The target was a putative pre-16S rRNA nuclease from unclassified Candidatus Dadabacteria.

Target sequence: MRILALDVGTRTIGVAVSDELGITANGVATIKRKDIEYDKSELAKFIDLYAPSEILVGIPYRSDGGVGKRGQEIMKFADILKDAFDLPVIYWDESFSTADAERFLISADVGRKKRKQVIDKMAAVYILAEYLESKRPVK

Starting minibinder sequence: ESNEEIVYRVIRVFVERDGSPRVARRFEELGRALDEDPEAFRREARELLRDLRGRKGFRMLDVIADILLSL

Backbone model:
Amino acid sequence: MRILALDVGTRTIGVAVSDELGITANGVATIKRKDIEYDKSELAKFIDLYAPSEILVGIPYRSDGGVGKRGQEIMKFADILKDAFDLPVIYWDESFSTADAERFLISADVGRKKRKQVIDKMAAVYILAEYLESKRPVK
Amino acid sequence: ESNEEIVYRVIRVFVERDGSPRVARRFEELGRALDEDPEAFRREARELLRDLRGRKGFRMLDVIADILLSL
Repeated sequence: MRILALDVGTRTIGVAVSDELGITANGVATIKRKDIEYDKSELAKFIDLYAPSEILVGIPYRSDGGVGKRGQEIMKFADILKDAFDLPVIYWDESFSTADAERFLISADVGRKKRKQVIDKMAAVYILAEYLESKRPVK
Repeated sequence: ESNEEIVYRVIRVFVERDGSPRVARRFEELGRALDEDPEAFRREARELLRDLRGRKGFRMLDVIADILLSL
């Protein structure tokens, strides 16, 4: 049972997928967005390839827990995906800090091109990893 | 420069900040795997990462390493 996680940005969609056991989170793509039909057709490739049981979508909640304009736009997009693919959509709070990640990679002497490559994938992977951890049985 | 070499440096930064002698010893063992082959390195890096679970800053390290090893 795989989970597909999406970081829906204004210009790109970060894509991560779990393994069949729902233990690991792996970044698999960054889609350059165009229009809704194009975005759907690109995401359909991953739906076909991985056959996920759920779509996890990151939402940038405000500090008070509310959903701002950007979060509402993402939810509207996610509703379209729910209808198009007939899959449940789960929302998850985005808590990832790009600035912290950038500083860490710089301290490891990672070049700018590689840093961008990693950071572009991190939000989707980070959201998925948090979700998978939250579902792990308590010992 | 390979993604494995980058992962090794990323883990090194974490290990240096962690300060544990046991973790440092495990990291030195990983360095030997880097010289052998990429598959051995990836396997041993993931084993080390599993032992680091719960330490300060682990999730960021784990996510970065996963991405690099998957590229």

All structures and binding effects below are model predictions, and experiments might show otherwise.

Variant 1 changed the starting binder, the first incumbent, from R to E at position 59 and I to T at position 64. R59 had rested against target Y126 and E130, and I64 against target F104, L105, V118 and M122. The variant was predicted to bind more weakly. E59 found no stable partner and T64 kept only L105. Threonine was probably too small and polar for this hydrophobic patch, and E130 may have repelled the glutamate.

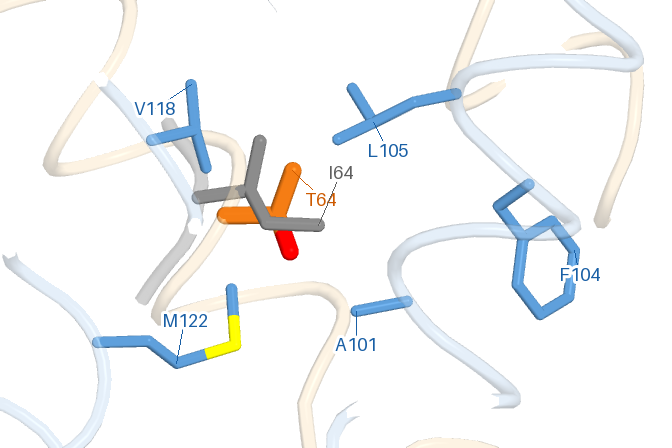
I to T at position 64 near target F104, L105, V118 and M122, with the old side chain gray, the new orange and target residues blue. In every panel, a dashed line is a polar contact in that particular model; a bond that most other predictions lack is treated as absent in the text.

Variant 2 substituted V to I at position 10, which touched target F104, and M to L at position 60, which touched target D100, A101 and F104. Together these were predicted to be deleterious. I10 added A108, but L60 traded F104 for Y126, perhaps because branched leucine could not follow methionine's path. Binder R17 also lost its hydrogen bond to target S107.

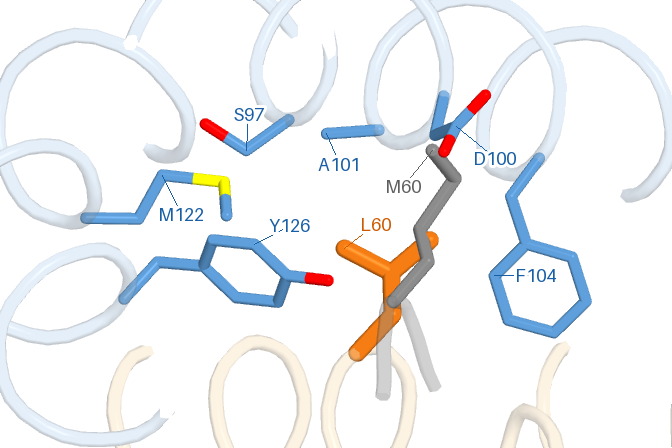
M to L at position 60, with target D100, A101, F104 and Y126.

Variant 3 combined V to M at position 10, R to F at position 59 and L to T at position 71. The old residues met target F104, Y126/E130 and Q117/K121, respectively. Weaker binding was predicted. M10 added A108 and F59 added A129, but T71 only grazed K121. Losses along the binder's first helix, including the R17 hydrogen bond, may have outweighed the gains.

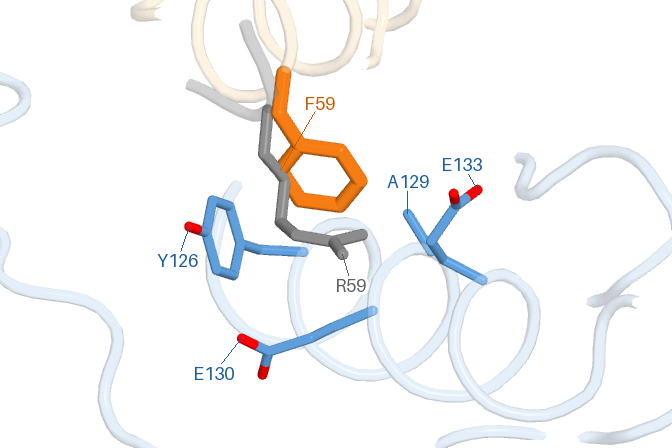
R to F at position 59, with target Y126, A129 and E130.

Variant 4 paired M to Q at position 60 with I to T at position 64, replacing neighbors that shared target F104. The pair was predicted to be deleterious. Q60 hydrogen-bonded to the target backbone at S97, D100 and A101, while T64 again held only L105. The polar bonds apparently did not repay the lost hydrophobic contact.

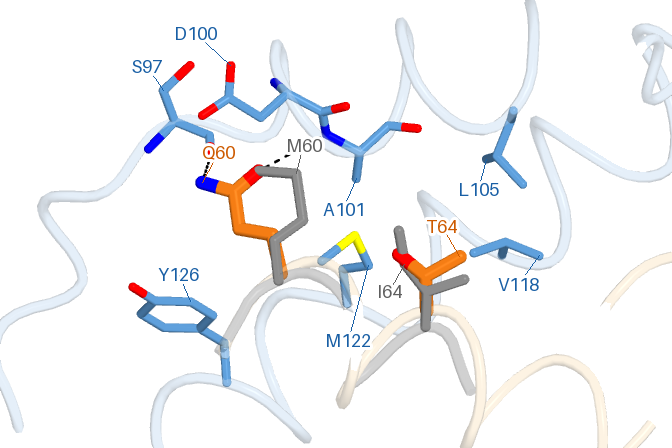
M to Q at position 60 and I to T at position 64, with target S97, D100, A101 and L105.

Variant 5 introduced R to F at position 9, D to F at position 66 and S to N at position 70. R9 had hydrogen-bonded to the target backbone at A108 and D109, while D66 and S70 brushed target A25 and G27. Binding was predicted to be much weaker, and the binder could not be placed reliably. Phenylalanine cannot make arginine's hydrogen bonds, which is one possible cause.

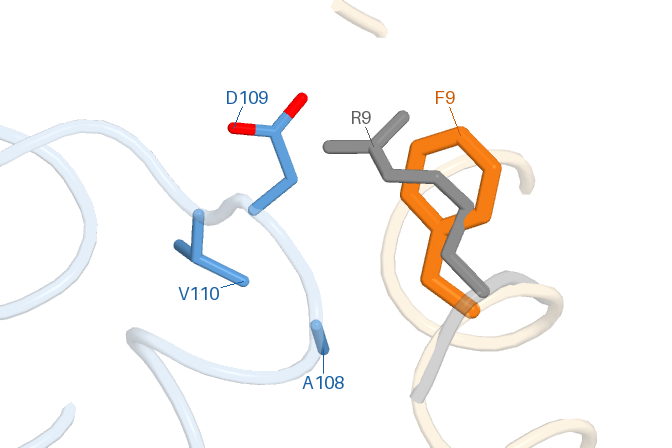
R to F at position 9, overlaid on the incumbent's pose, with target A108, D109 and V110.

Variant 6 carried F to R at position 14, M to I at position 60 and S to E at position 70. F14 had skimmed target F104, M60 lay against D100, A101 and F104, and S70 skimmed G27. It was predicted to bind more weakly. I60 reached target F96, M122 and Y126 but left F104, R14 had no lasting partner, and E70 grazed N26. A new salt bridge from binder R59 to target E130 seemingly failed to offset looser contact around F104 and S107.

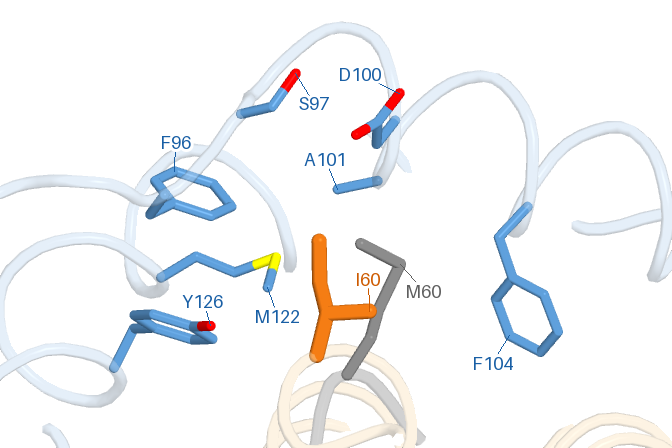
M to I at position 60, with target F96, F104, M122 and Y126.

Variant 7 made F to L at position 14, at the fringe of target F104, and R to P at position 53, a loop site near the like-charged target R136. These were predicted to be strongly deleterious. Neither new residue engaged the target, and binder V13, R17 and M60 lost contacts. Proline may have distorted the loop, or the ring at position 14 may have supported its neighbors.

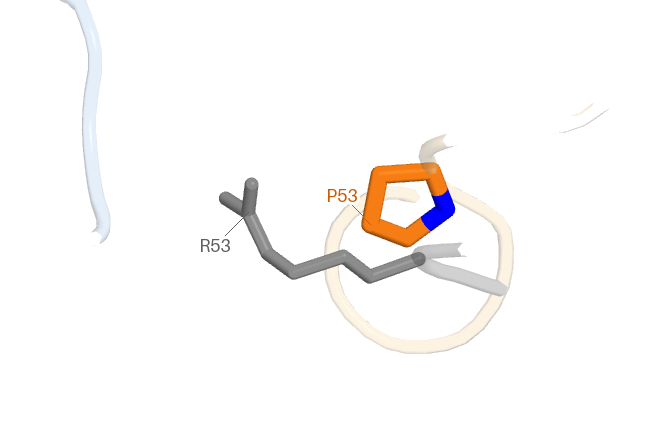
R to P at position 53, with the old binder overlaid on the new pose and no target residue near enough to draw.

Variant 8 comprised M to I at position 60, D to E at position 66 and L to F at position 71. The original residues adjoined target D100/A101/F104, A25 (lightly) and Q117/K121, respectively. The set was predicted to be neutral, and the incumbent stayed. I60 retained only A101, E66 brushed A25 and N26, and F71 lay against G27, V28 and K121. The ring's new contacts may have balanced the losses at position 60.

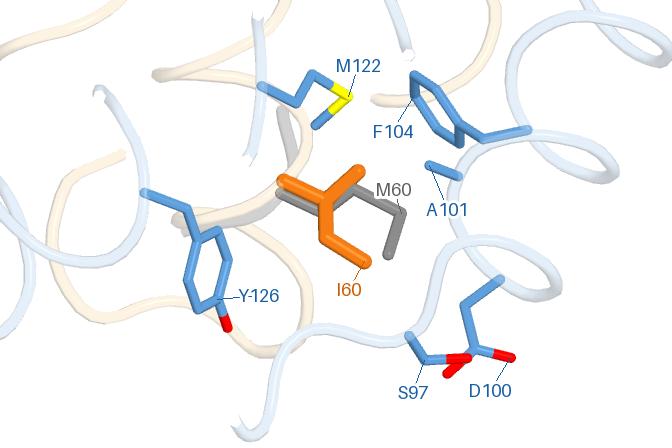
M to I at position 60, with target D100, A101 and F104.

Variant 9 substituted N to D at position 3, which hydrogen-bonded to target K114, and R to H at position 59, beside target Y126 and E130. It was predicted to bind more weakly. D3 formed a salt bridge with K114, but H59 kept only Y126, and binder R17, L68 and L71 lost contacts. The charge pair was probably worth less than these losses.

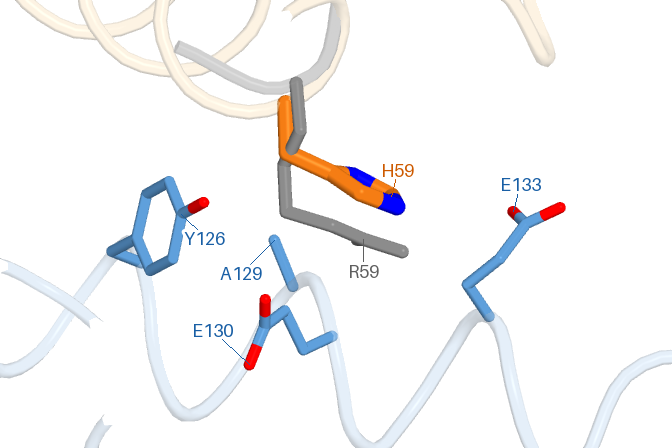
R to H at position 59, with target Y126 and E130.

Variant 10 joined R to K at position 9, the backbone-binding site at target A108 and D109, with M to S at position 60, over target D100, A101 and F104. The prediction was for weaker binding. K9 bonded to A108 alone, while S60 touched F104 and hydrogen-bonded to Y126. Both shorter side chains plausibly covered too little of the target.

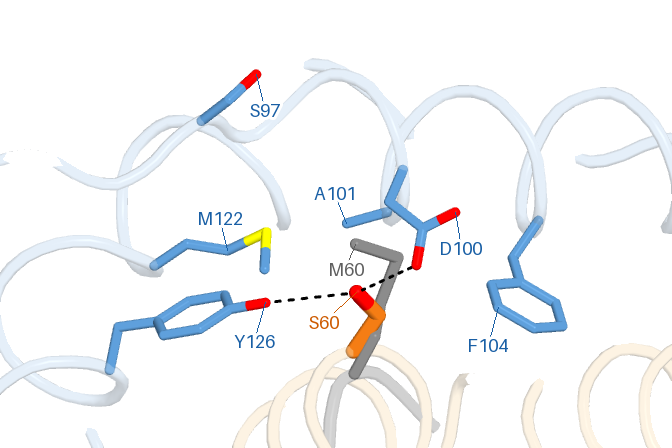
M to S at position 60, with target D100, A101, F104 and Y126.

Variant 11 brought F to V at position 14, marginal to target F104, and I to F at position 67, which nestled among target V118, K121, M122 and V125. It was predicted to bind far more weakly, with no dependable binding geometry. Crowding at position 67 or loss of the ring at position 14 could have been responsible.

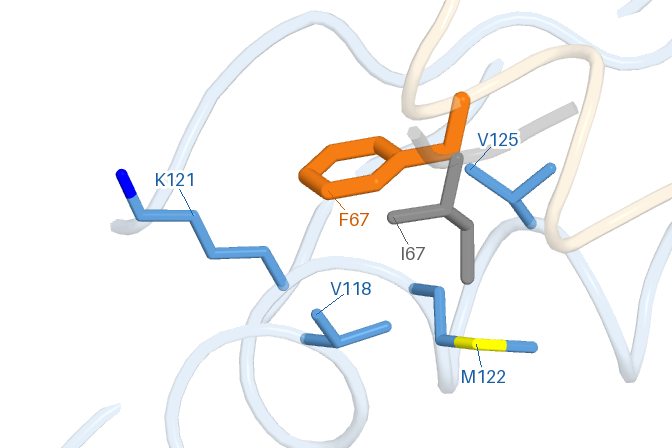
I to F at position 67, with target V118, K121, M122 and V125.

Variant 12 made R to V at position 59, M to W at position 60 and S to H at position 70. These sites had faced target Y126/E130, D100/A101/F104 and, faintly, G27. The combination was predicted to be strongly deleterious. V59 met Y126, A129 and E133, W60 spread over F96, A101, M122 and Y126, and H70 had no steady partner. Binder I64 lost target V118 and M122, suggesting that the bulky tryptophan displaced it.

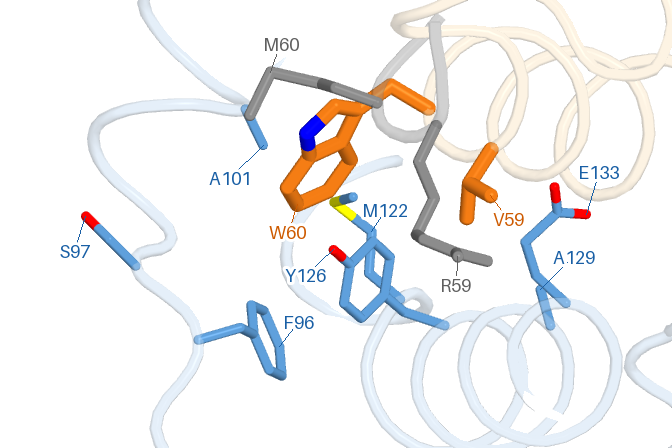
M to W at position 60 and R to V at position 59, with target F96, M122, Y126 and A129.

Variant 13 combined R to Q at position 59, L to F at position 61 and L to V at position 68. Their predecessors contacted target Y126/E130, F104 and K114/V118, respectively. It was predicted to bind more weakly. Q59 hydrogen-bonded to Y126 and F61 retained F104, but V68 only skimmed V118. Binder V13 and R17 also lost contacts, which may have contributed.

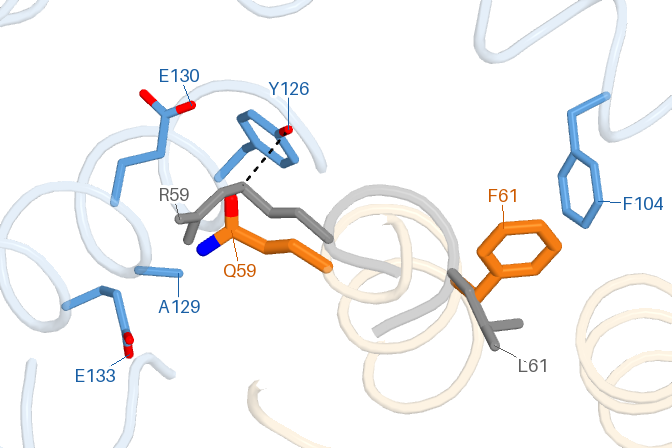
R to Q at position 59 and L to F at position 61, with target F104, Y126 and E130.

Variant 14 carried L to F at position 68, S to D at position 70 and L to I at position 71. The leucines had met target K114/V118 and Q117/K121, and the serine had grazed G27. These substitutions were predicted to be deleterious. F68 kept its partners and D70 brushed N26, but I71 disengaged. Binder I64 lost target V118, possibly crowded by the new ring.

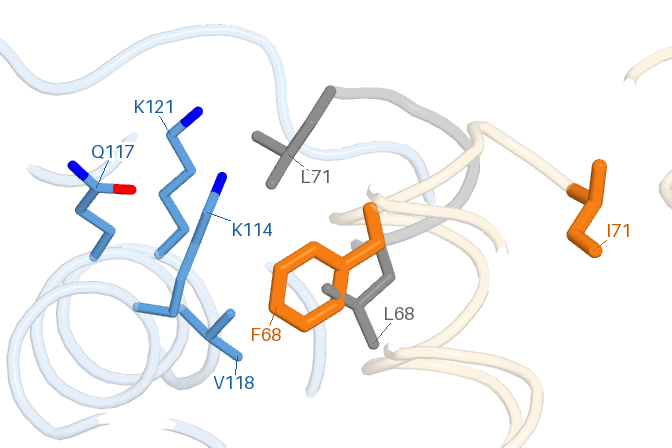
L to F at position 68 and L to I at position 71, with target K114, Q117, V118 and K121.

Variant 15 paired R to L at position 59, next to target Y126 and E130, with I to L at position 67, among target V118, K121, M122 and V125. It was predicted to bind more tightly and became the incumbent. L59 added A129, while L67 kept K121 and M122. Leucine may have suited the nonpolar surface of Y126 and A129, although F59 had reached the same residues in a weaker variant, so neither substitution could be credited alone.

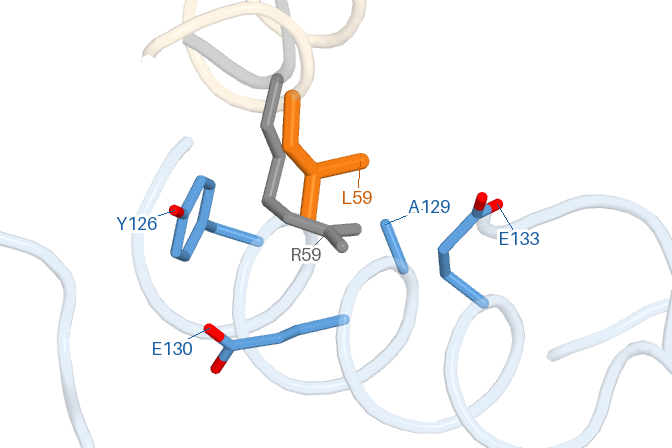
R to L at position 59, with target Y126, A129 and E130.

Variant 16 added to this incumbent F to Y at position 14, I to M at position 64 and L to I at position 68. F14 had skirted target F104, I64 had met F104, L105, V118 and M122, and L68 had met K114 and V118. The set was predicted to be beneficial and was kept. M64 exchanged V118 for A101, Y14 and I68 touched the target only lightly, and binder R17 settled against F104. Flexible methionine may have fitted the patch better, but the contacts did not clearly explain the gain.

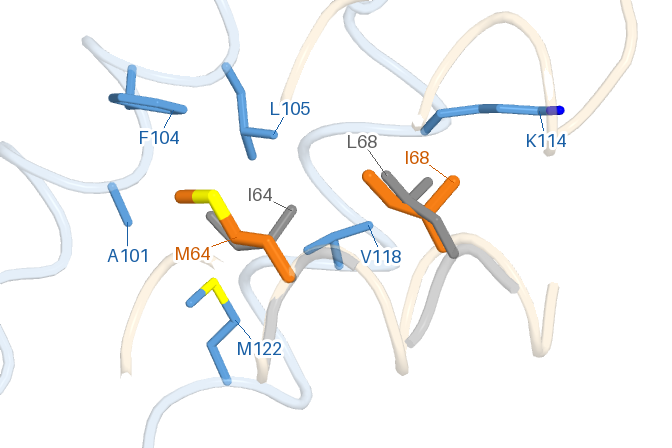
I to M at position 64 and L to I at position 68, with target A101, F104, L105, V118 and M122.

Variant 16 was the best design overall, carrying Y14, L59, M64, L67 and I68. It had a confidently modelled interface and was predicted to bind more tightly than the start.

Final sequence: ESNEEIVYRVIRVYVERDGSPRVARRFEELGRALDEDPEAFRREARELLRDLRGRKGFLMLDVMADLILSL

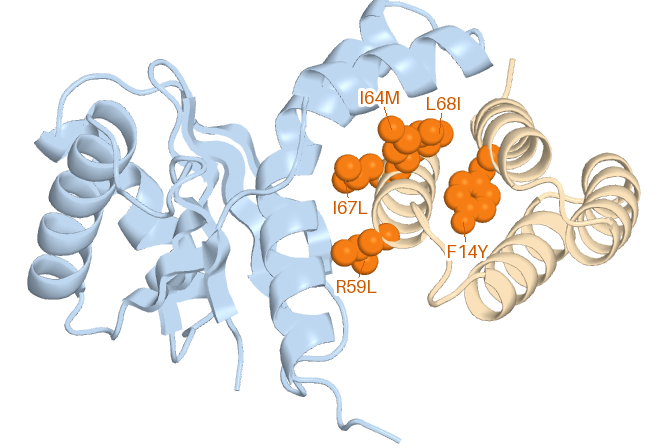
The final complex, with the target pale blue, the binder pale orange and side chains that differ from the start as orange spheres.

The predictions favored a binder that covered the target's helical face around F104, L105, M122 and Y126 with medium-sized nonpolar side chains: leucine at binder positions 59, 67 and 71, methionine at 60 and 64, and the unchanged valines at 10, 13 and 63. They also favored an aromatic ring at 14. At the rim, the best design retained hydrogen bonds from binder N3, R9 and R17 to target K114, the A108/D109 backbone and S107, and many weaker variants lacked the R17 bond. Because substitutions always came in groups, the cautions are inferences. The predictions argued against polar residues at 59, 60 and 64, large rings at 60 and 67, replacing R9, proline at 53, and adding polar bonds at the cost of hydrophobic fit.